The target was the C-terminal-domain-containing transcriptional coactivator p15 (PC4) protein from Anaerovorax sp. IOR16, or possibly one domain of it. Its binding site spanned a helix, parts of strands and neighbouring loops.

Target sequence: MSGREREKDRDREITFEVEEHLGIIGTSPTGWKKELNMVAWNGTPAKYDIRDWDEDHSHMSRGVTMNKDEVKSLSEILNGLQLQ

Starting minibinder, 67 residues long: SLKEKKKKFKRLLLGNAAEDEEHVKELEAEVAAGEGSDTTDGFIDMLKDNAEQLRDLAAAVQAEINQ

Predicted starting complex, target first:
């Protein structure tokens, strides 16, 4: 099974496929995880995607999808910070 | 410099917001022509939301540049 799913939390259906789980960025008190994934929306090629997911990937929050150039640029900014 | 990296990031965010908005126009034309599917409207909503979030982020980045 390809893992294609339909989101039902909106007024309108959309399909998505999480093609790759890249990492967990954080966990909320409710048990949701903020994840970086490769997600294909409605059959389009996969892009980088950051949003909160429940444990089963059945529900998602609002989030942002970015192309590779944006993620590379973000990485360059983060590497320039002095995080402690 | 970090300021120049932020300027580049802002430019990329705005460019991708515009790409999402253009994709929305294409999909809306498909729907108007009777060529959309039962998931096309949901995809339009997602792209509009993403473009809005990219533009909000670009504005936040600009505020950081102005500090």
């Amino acid at each position: 099974m390809s893992g294609r799913e339909r989101e039902k939390d909106r007024d309108r259906e959309i399909t998505f496929e999480v093609e790759e789980h890249l990492g967990i960025i954080g966990t909320s008190p409710t048990g949701w995880k903020k994840e970086l994934n490769m997600v294909a929306w409605n059959g389009t090629p996969a892009k980088y995607d950051i949003r909160d997911w429940d444990e089963d990937h059945s529900h998602m929050s609002r989030g942002v999808t970015m192309n590779k150039d944006e993620v590379k640029s973000l990485s360059e900014i983060l590497n320039g910070l002095q995080l402690q | 410099s970090l300021k120049e990296k932020k300027k580049k990031f802002k430019r990329l965010l705005l460019g991708n917001a515009a790409e999402d908005e253009e994709h929305v126009k294409e999909l809306e034309a498909e729907v108007a022509a009777g060529e959309g599917s039962d998931t096309t409207d949901g995809f339009i909503d997602m792209l509009k939301d993403n473009a809005e979030q990219l533009r909000d982020l670009a504005a936040a980045v600009q505020a950081e540049i102005n500090q």

All structures and effects on binding described here came from computation, and none was measured in a laboratory.

The binder's first helix lay against the target helix that carries the acidic D69, E70 and E76 and the hydrophobic L74 and I77. Its second helix covered the target's I14, W41 and V64, with the target arginines R12 and R62 alongside. Each round made substitutions in the best design so far, called the reference, which at first was the starting design.

Round 1 tried M46F, and with it the binder was expected to bind less tightly. M46, in the second helix, had rested on the target's I14 and W41. The variant could not be placed confidently on the target, so its contacts are unknown, but a rigid ring may not fit where flexible methionine did.

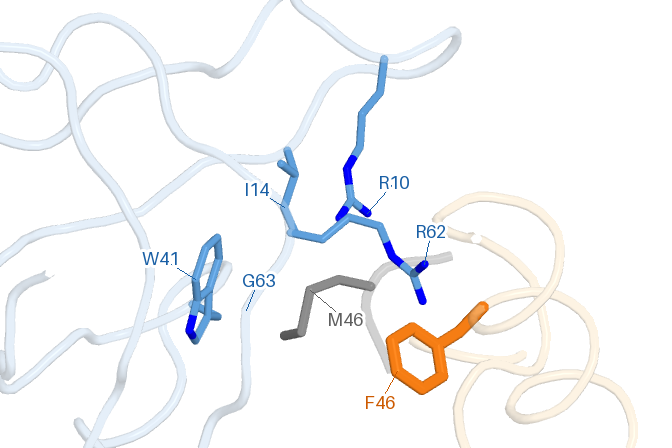
M46F overlaid on the reference pose near target I14 and W41, with the old side chain gray, the new one orange and target residues blue. Here and below, any dashes link polar atoms that lie close in one sampled model; the text goes by what most predictions agree on, which may be fewer bonds.

For L12Y in round 2, the predicted outcome was a loss of affinity. L12, in the first helix, had lain against the target's D69 and E70, a reminder that even acidic residues offer carbon atoms for packing. No reliable complex emerged with tyrosine, which was perhaps too bulky for that spot.

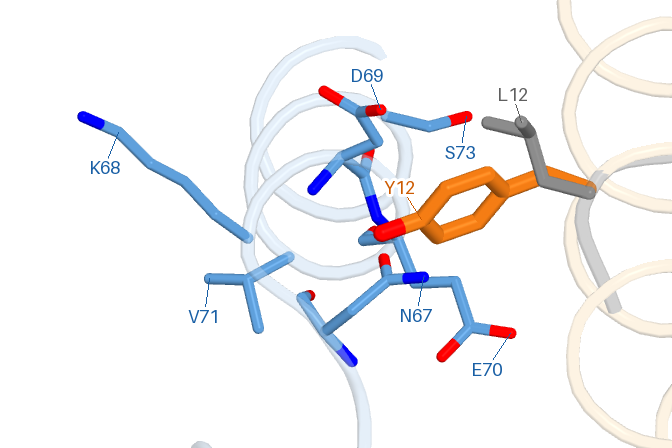
L12Y overlaid on the reference pose, beside target D69, E70 and S73.

Carrying E52A/Q53N/L57A in round 3, the binder was predicted to bind worse than the reference. In the second helix, Q53 had leaned on target R62 and hydrogen-bonded to the backbone of target G63, while E52 and L57 had only grazed target R62 and M66, respectively. The shorter asparagine might not reach that backbone, but the variant's placement was uncertain and any of the substitutions could have contributed.

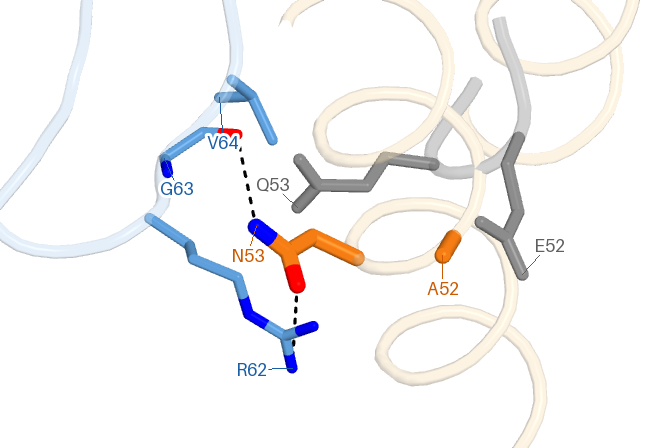
Q53N and E52A with target R62, G63 and V64.

With E52A alone in round 4, the binder was expected to bind less tightly. This part of the previous set was therefore harmful by itself, and it too left no dependable pose. E52's faint contact with target R62 hardly explains that, although alanine may have given up a longer-range attraction to the arginine.

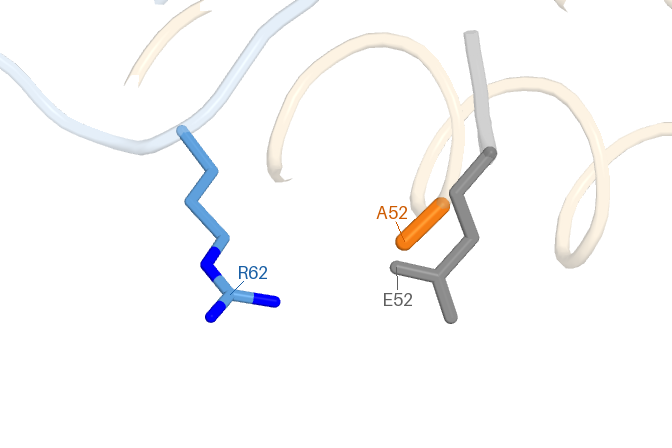
E52A beside target R62.

Round 5 brought F9L/T39S/F43M, and the computed outcome was a drop in affinity. In the first helix, F9 had nestled among target E70, S73, L74 and I77. In the second, T39 had touched target E13 and I14 and hydrogen-bonded to target N42, while F43 had covered target I14, W41, N42 and T44. No convincing arrangement was found for the variant, possibly because removing both rings thinned the packing under both helices.

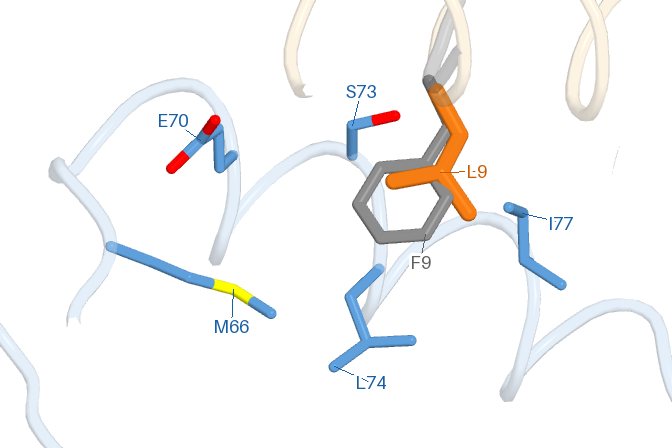
F9L superimposed on the reference pose, among target M66, E70, S73, L74 and I77.

Carrying F9Y/E30K/M46F in round 6, the binder was modelled as binding worse than the reference. Tyrosine added a polar hydroxyl near target L74 and I77, whereas E30, in the first helix, had made no lasting contact with the target. With no trustworthy complex, and with M46F already unfavorable alone, the round said little about the other two substitutions.

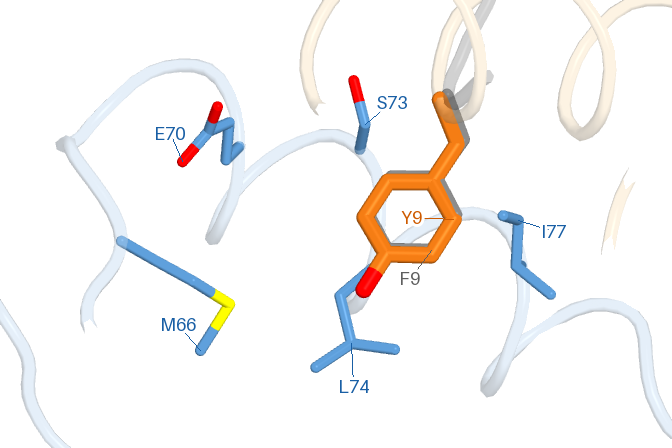
F9Y with target M66, E70, S73, L74 and I77.

With T39Q/F43V/N50Y in round 7, the binder was expected to hold the target less tightly. N50, in the second helix, had sat against target T65 and hydrogen-bonded to its backbone. Tyrosine would struggle to copy that geometry, glutamine could overshoot T39's bond to target N42, and valine offers less surface than F43. All remained possibilities, since the variant had no well-defined position.

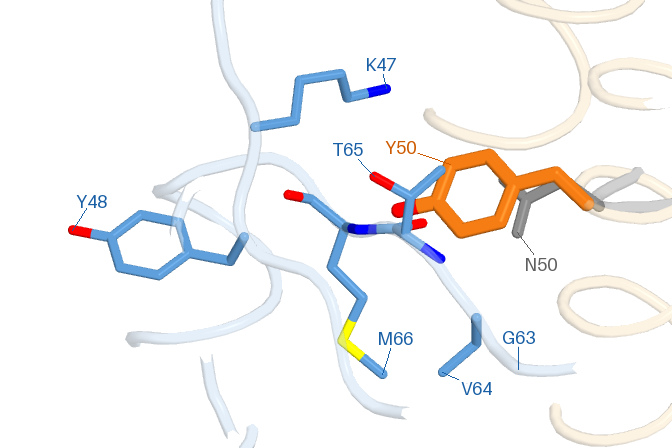
N50Y laid onto the reference pose, near target K47, V64, T65 and M66.

For L13E/D38S/D49L in round 8, the prediction was reduced affinity. Serine removed a negative charge from the binder's loop near target E13, which looks helpful in principle. However, leucine could not keep D49's salt bridge from the second helix to target R62, and L13E put an acid where the first helix had brushed target E70. Those costs may have dominated, though the new contacts could not be established.

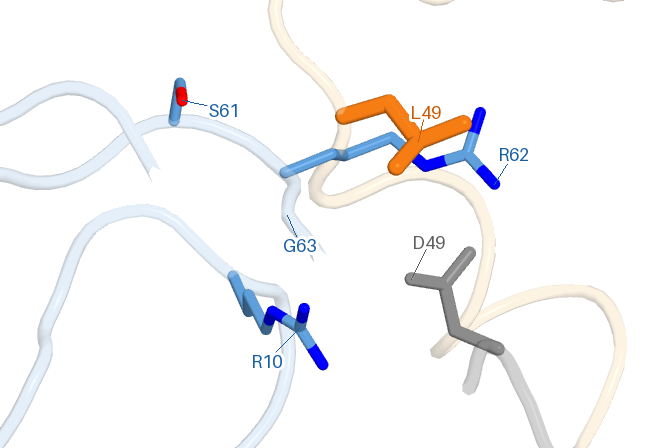
D49L overlaid on the reference pose, near target R10, S61, R62 and G63.

Carrying G42D in round 9, the binder was predicted to bind worse than the reference. G42, in the second helix, had skimmed the target loop at R12, E13 and I14. The variant found no clear seat on the target. Glycine may have left room for that loop, which aspartate would crowd while bringing a negative charge toward target E13.

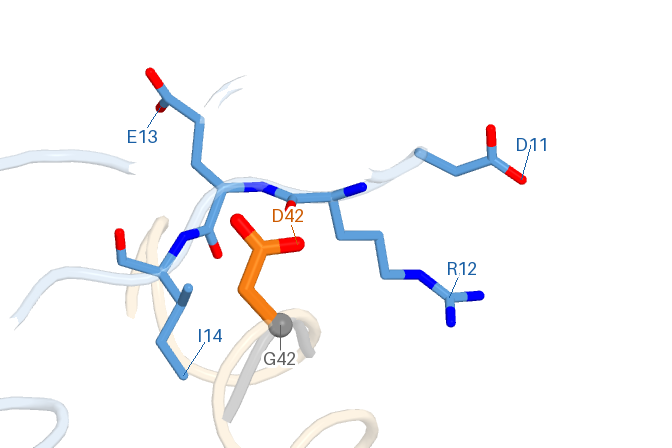
G42D superimposed on the reference pose, facing target D11, R12, E13 and I14.

With L2E/F43L/D49G in round 10, weaker binding was expected. L2, near the start of the first helix, had touched target I77, a poor partner for glutamate. F43L removed the ring beside target W41, and D49G traded the partner of target R62 for a residue that tends to loosen helices. The resulting complex was too uncertain to point to any one cause.

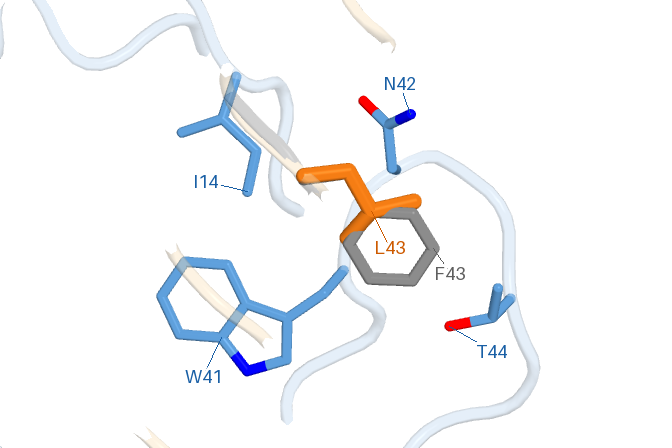
F43L laid onto the reference pose, with target I14, W41, N42 and T44.

Round 11 combined L12E/F43Y/D45N, and the predicted outcome was a loss of affinity. Glutamate put a negative charge where L12 had met target D69 and E70, and tyrosine added a hydroxyl to the ring beside target I14 and W41. Neutral asparagine could not preserve the salt bridge from D45, in the second helix, to target R12. Each was a plausible cost, but no reliable pose was available to inspect.

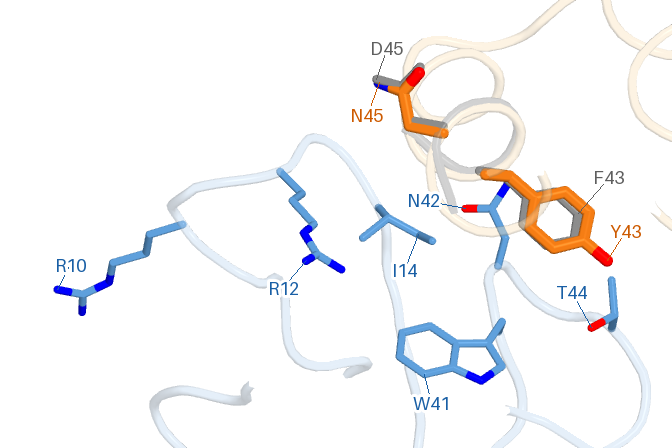
F43Y and D45N with target R12, I14, W41, N42 and T44.

Carrying N16D in round 12, the binder was predicted to bind far better than the reference. N16, in the first helix, had hydrogen-bonded to target N67 and E70. Aspartate, almost the same shape but negatively charged, gave up those bonds and formed a salt bridge with target K47 while still resting against E70.

The new bridge was the likeliest source of the gain. It apparently outweighed both the like charge of nearby target E70 and a loss elsewhere, as binder D45 no longer packed or paired with target R12. The N16D design became the reference.

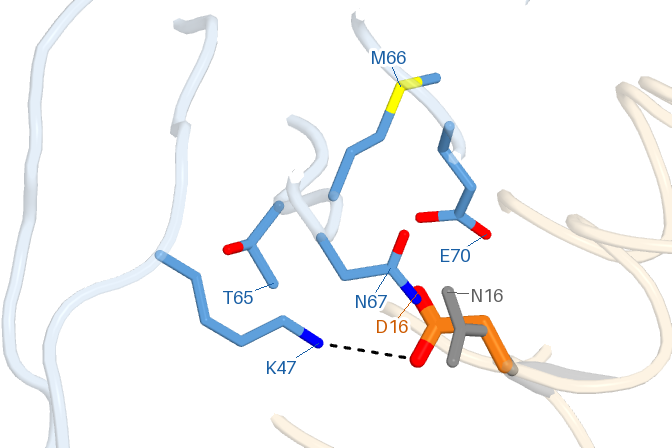
N16D among target K47, T65, M66, N67 and E70.

With M46F added to this new reference in round 13, the binder was expected to bind far less tightly. M46 had by then been touching target R12 as well as I14 and W41, and phenylalanine again left the binder without a credible placement. Losses in both backgrounds suggested that this patch needed methionine's shape or flexibility as well as its hydrophobicity.

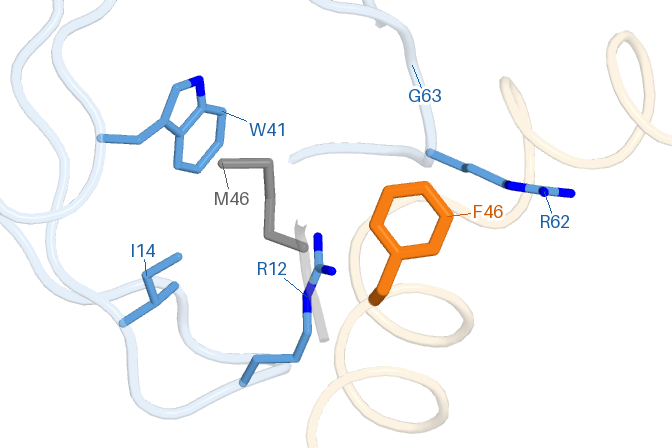
M46F overlaid on the reference pose, near target R12, I14 and W41.

For L12V in round 14, the computed outcome was a large loss of affinity. The variant's contacts were unresolved, but valine is shorter than leucine and less comfortable in a helix, so it may have failed to reach target D69 and E70. Since the larger tyrosine had also fared worse, leucine seemed well matched to the space.

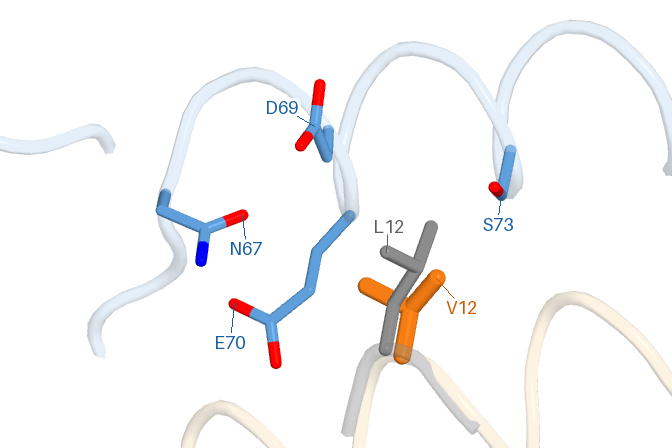
L12V beside target N67, D69, E70 and S73.

Carrying D38K/M46F/Q67S in round 15, the binder was modelled as binding far worse than the reference. The loop residue D38 had only glanced off target E13, and Q67, at the binder's end, had no consistent partner. No dependable complex was obtained. Disturbing M46's contacts with target R12, I14 and W41 could account for the result, as M46F alone had produced a large loss.

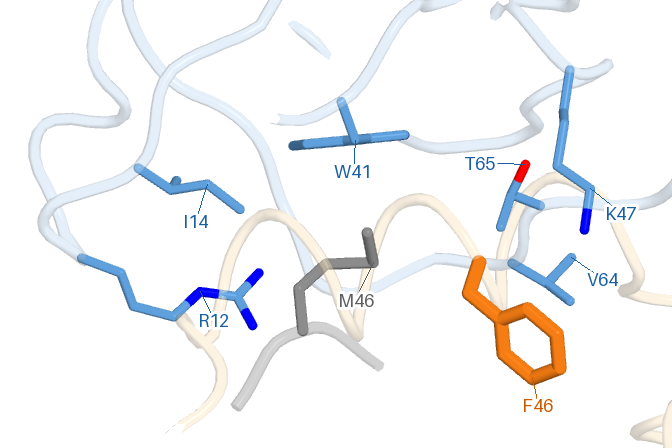
M46F superimposed on the reference pose, with target R12, I14, W41 and V64.

With K5L/L12R/D20E in round 16, much weaker binding was expected. Along the first helix, K5 had lain against target E76, and D20 had lightly touched target K47. Arginine at position 12 might seem a natural partner for target D69 and E70, yet the variant had no settled pose. That fitted a preference for leucine there, although the other substitutions could share the blame.

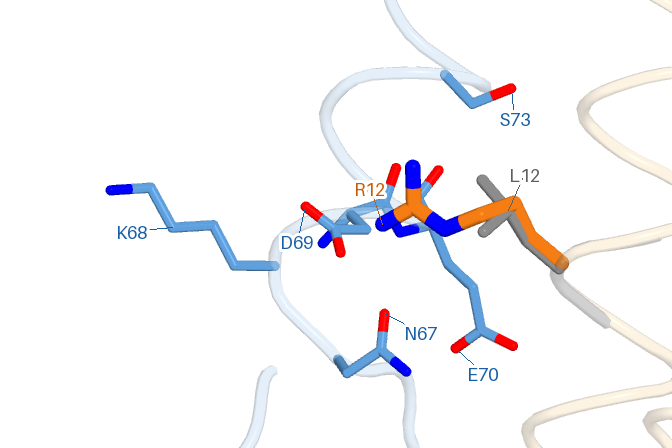
L12R laid onto the reference pose, near target K68, D69, E70 and S73.

Round 17 introduced G42L/F43K/N50I, and the predicted outcome was a steep fall in affinity. Leucine added bulk beside target R12, E13 and I14, lysine put a charge where F43 had covered target I14 and W41, and isoleucine's side chain could not hydrogen-bond to the backbone of target T65. Any of these could have unsettled the second helix, and the binder could not be positioned with confidence.

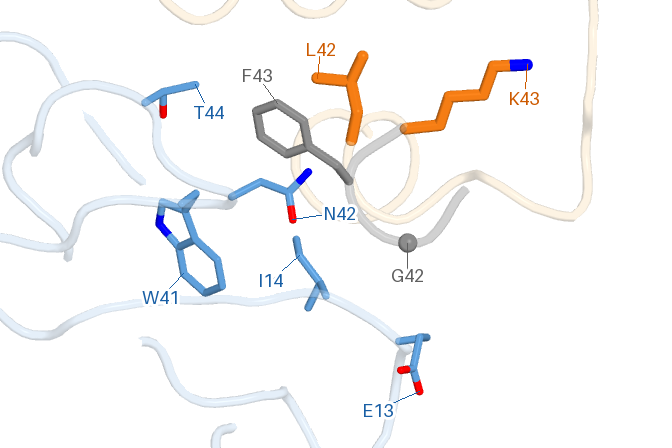
F43K and G42L overlaid on the reference pose, with target E13, I14, W41, N42 and T44.

Carrying H23Y in round 18, the binder was predicted to bind far worse than the reference. H23, in the first helix, had made only marginal contact with target T44, and the tyrosine variant gave no reliable structure of the complex. The contacts did not explain so large an effect.

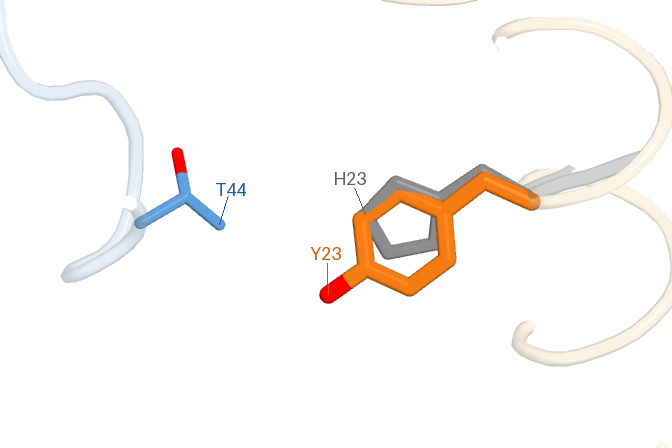
H23Y superimposed on the reference pose, beside target T44.

With K6L/D38K/Q67S in round 19, the binder was expected to bind more tightly. K38 packed against target E13 and formed a salt bridge with it. L6 kept the contact that K6 had made from the first helix to target I77, now with a fully hydrophobic side chain, while S67 had no steady partner. Elsewhere, binder L2 moved from target I77 to L81, binder K5 moved from target E76 to I77, binder D41 gained contact with target R12, and binder F9 lost contact with target S73.

The charge pairing and the hydrophobic match may both have helped, but neither was tested alone. The result also suggested that M46F had been the liability in round 15. All three substitutions were kept.

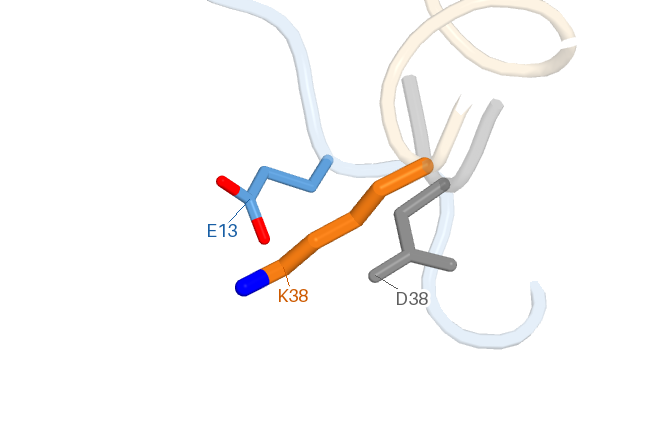
D38K beside target E13.

The best design overall carried K6L/N16D/D38K/Q67S. It was predicted to bind far better than the starting design, with a confidently modelled interface.

Final sequence: SLKEKLKKFKRLLLGDAAEDEEHVKELEAEVAAGEGSKTTDGFIDMLKDNAEQLRDLAAAVQAEINS

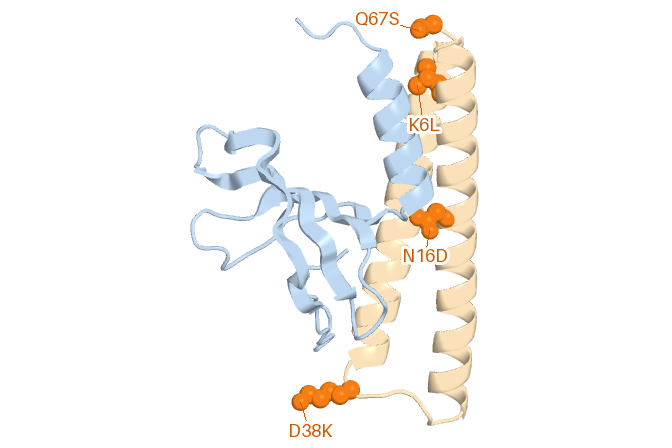
The whole final complex, with the target pale blue, the binder pale orange and the side chains that differ from the start as orange spheres.

Against this target, the predictions favored hydrophobic packing under both binder helices. In the first, F9 sat among target M66, E70, L74 and I77, L2 and L6 met target L81 and I77, and L12 lay across target D69 and E70. In the second, aromatic F43 and flexible M46 shared target I14 and W41, while Q53 and L54 covered target V64. Single substitutions supported leucine at 12 and methionine at 46, whereas the case for F9 and F43 rested on their contacts and on combined changes.

Around that packing, the predictions favored complementary charges. The clearest was aspartate at binder position 16, facing target K47. The final design also paired K38 with target E13 and, once again, D45 with target R12, while the small polar T39 and N50 supplied hydrogen bonds to target N42 and the backbone of target T65.

The predictions argued against phenylalanine at binder position 46, tyrosine or valine at 12, aspartate at 42, tyrosine at 23 and alanine at 52. The original G42, H23 and E52 hardly met the target, so even lightly engaged positions deserved caution before being changed.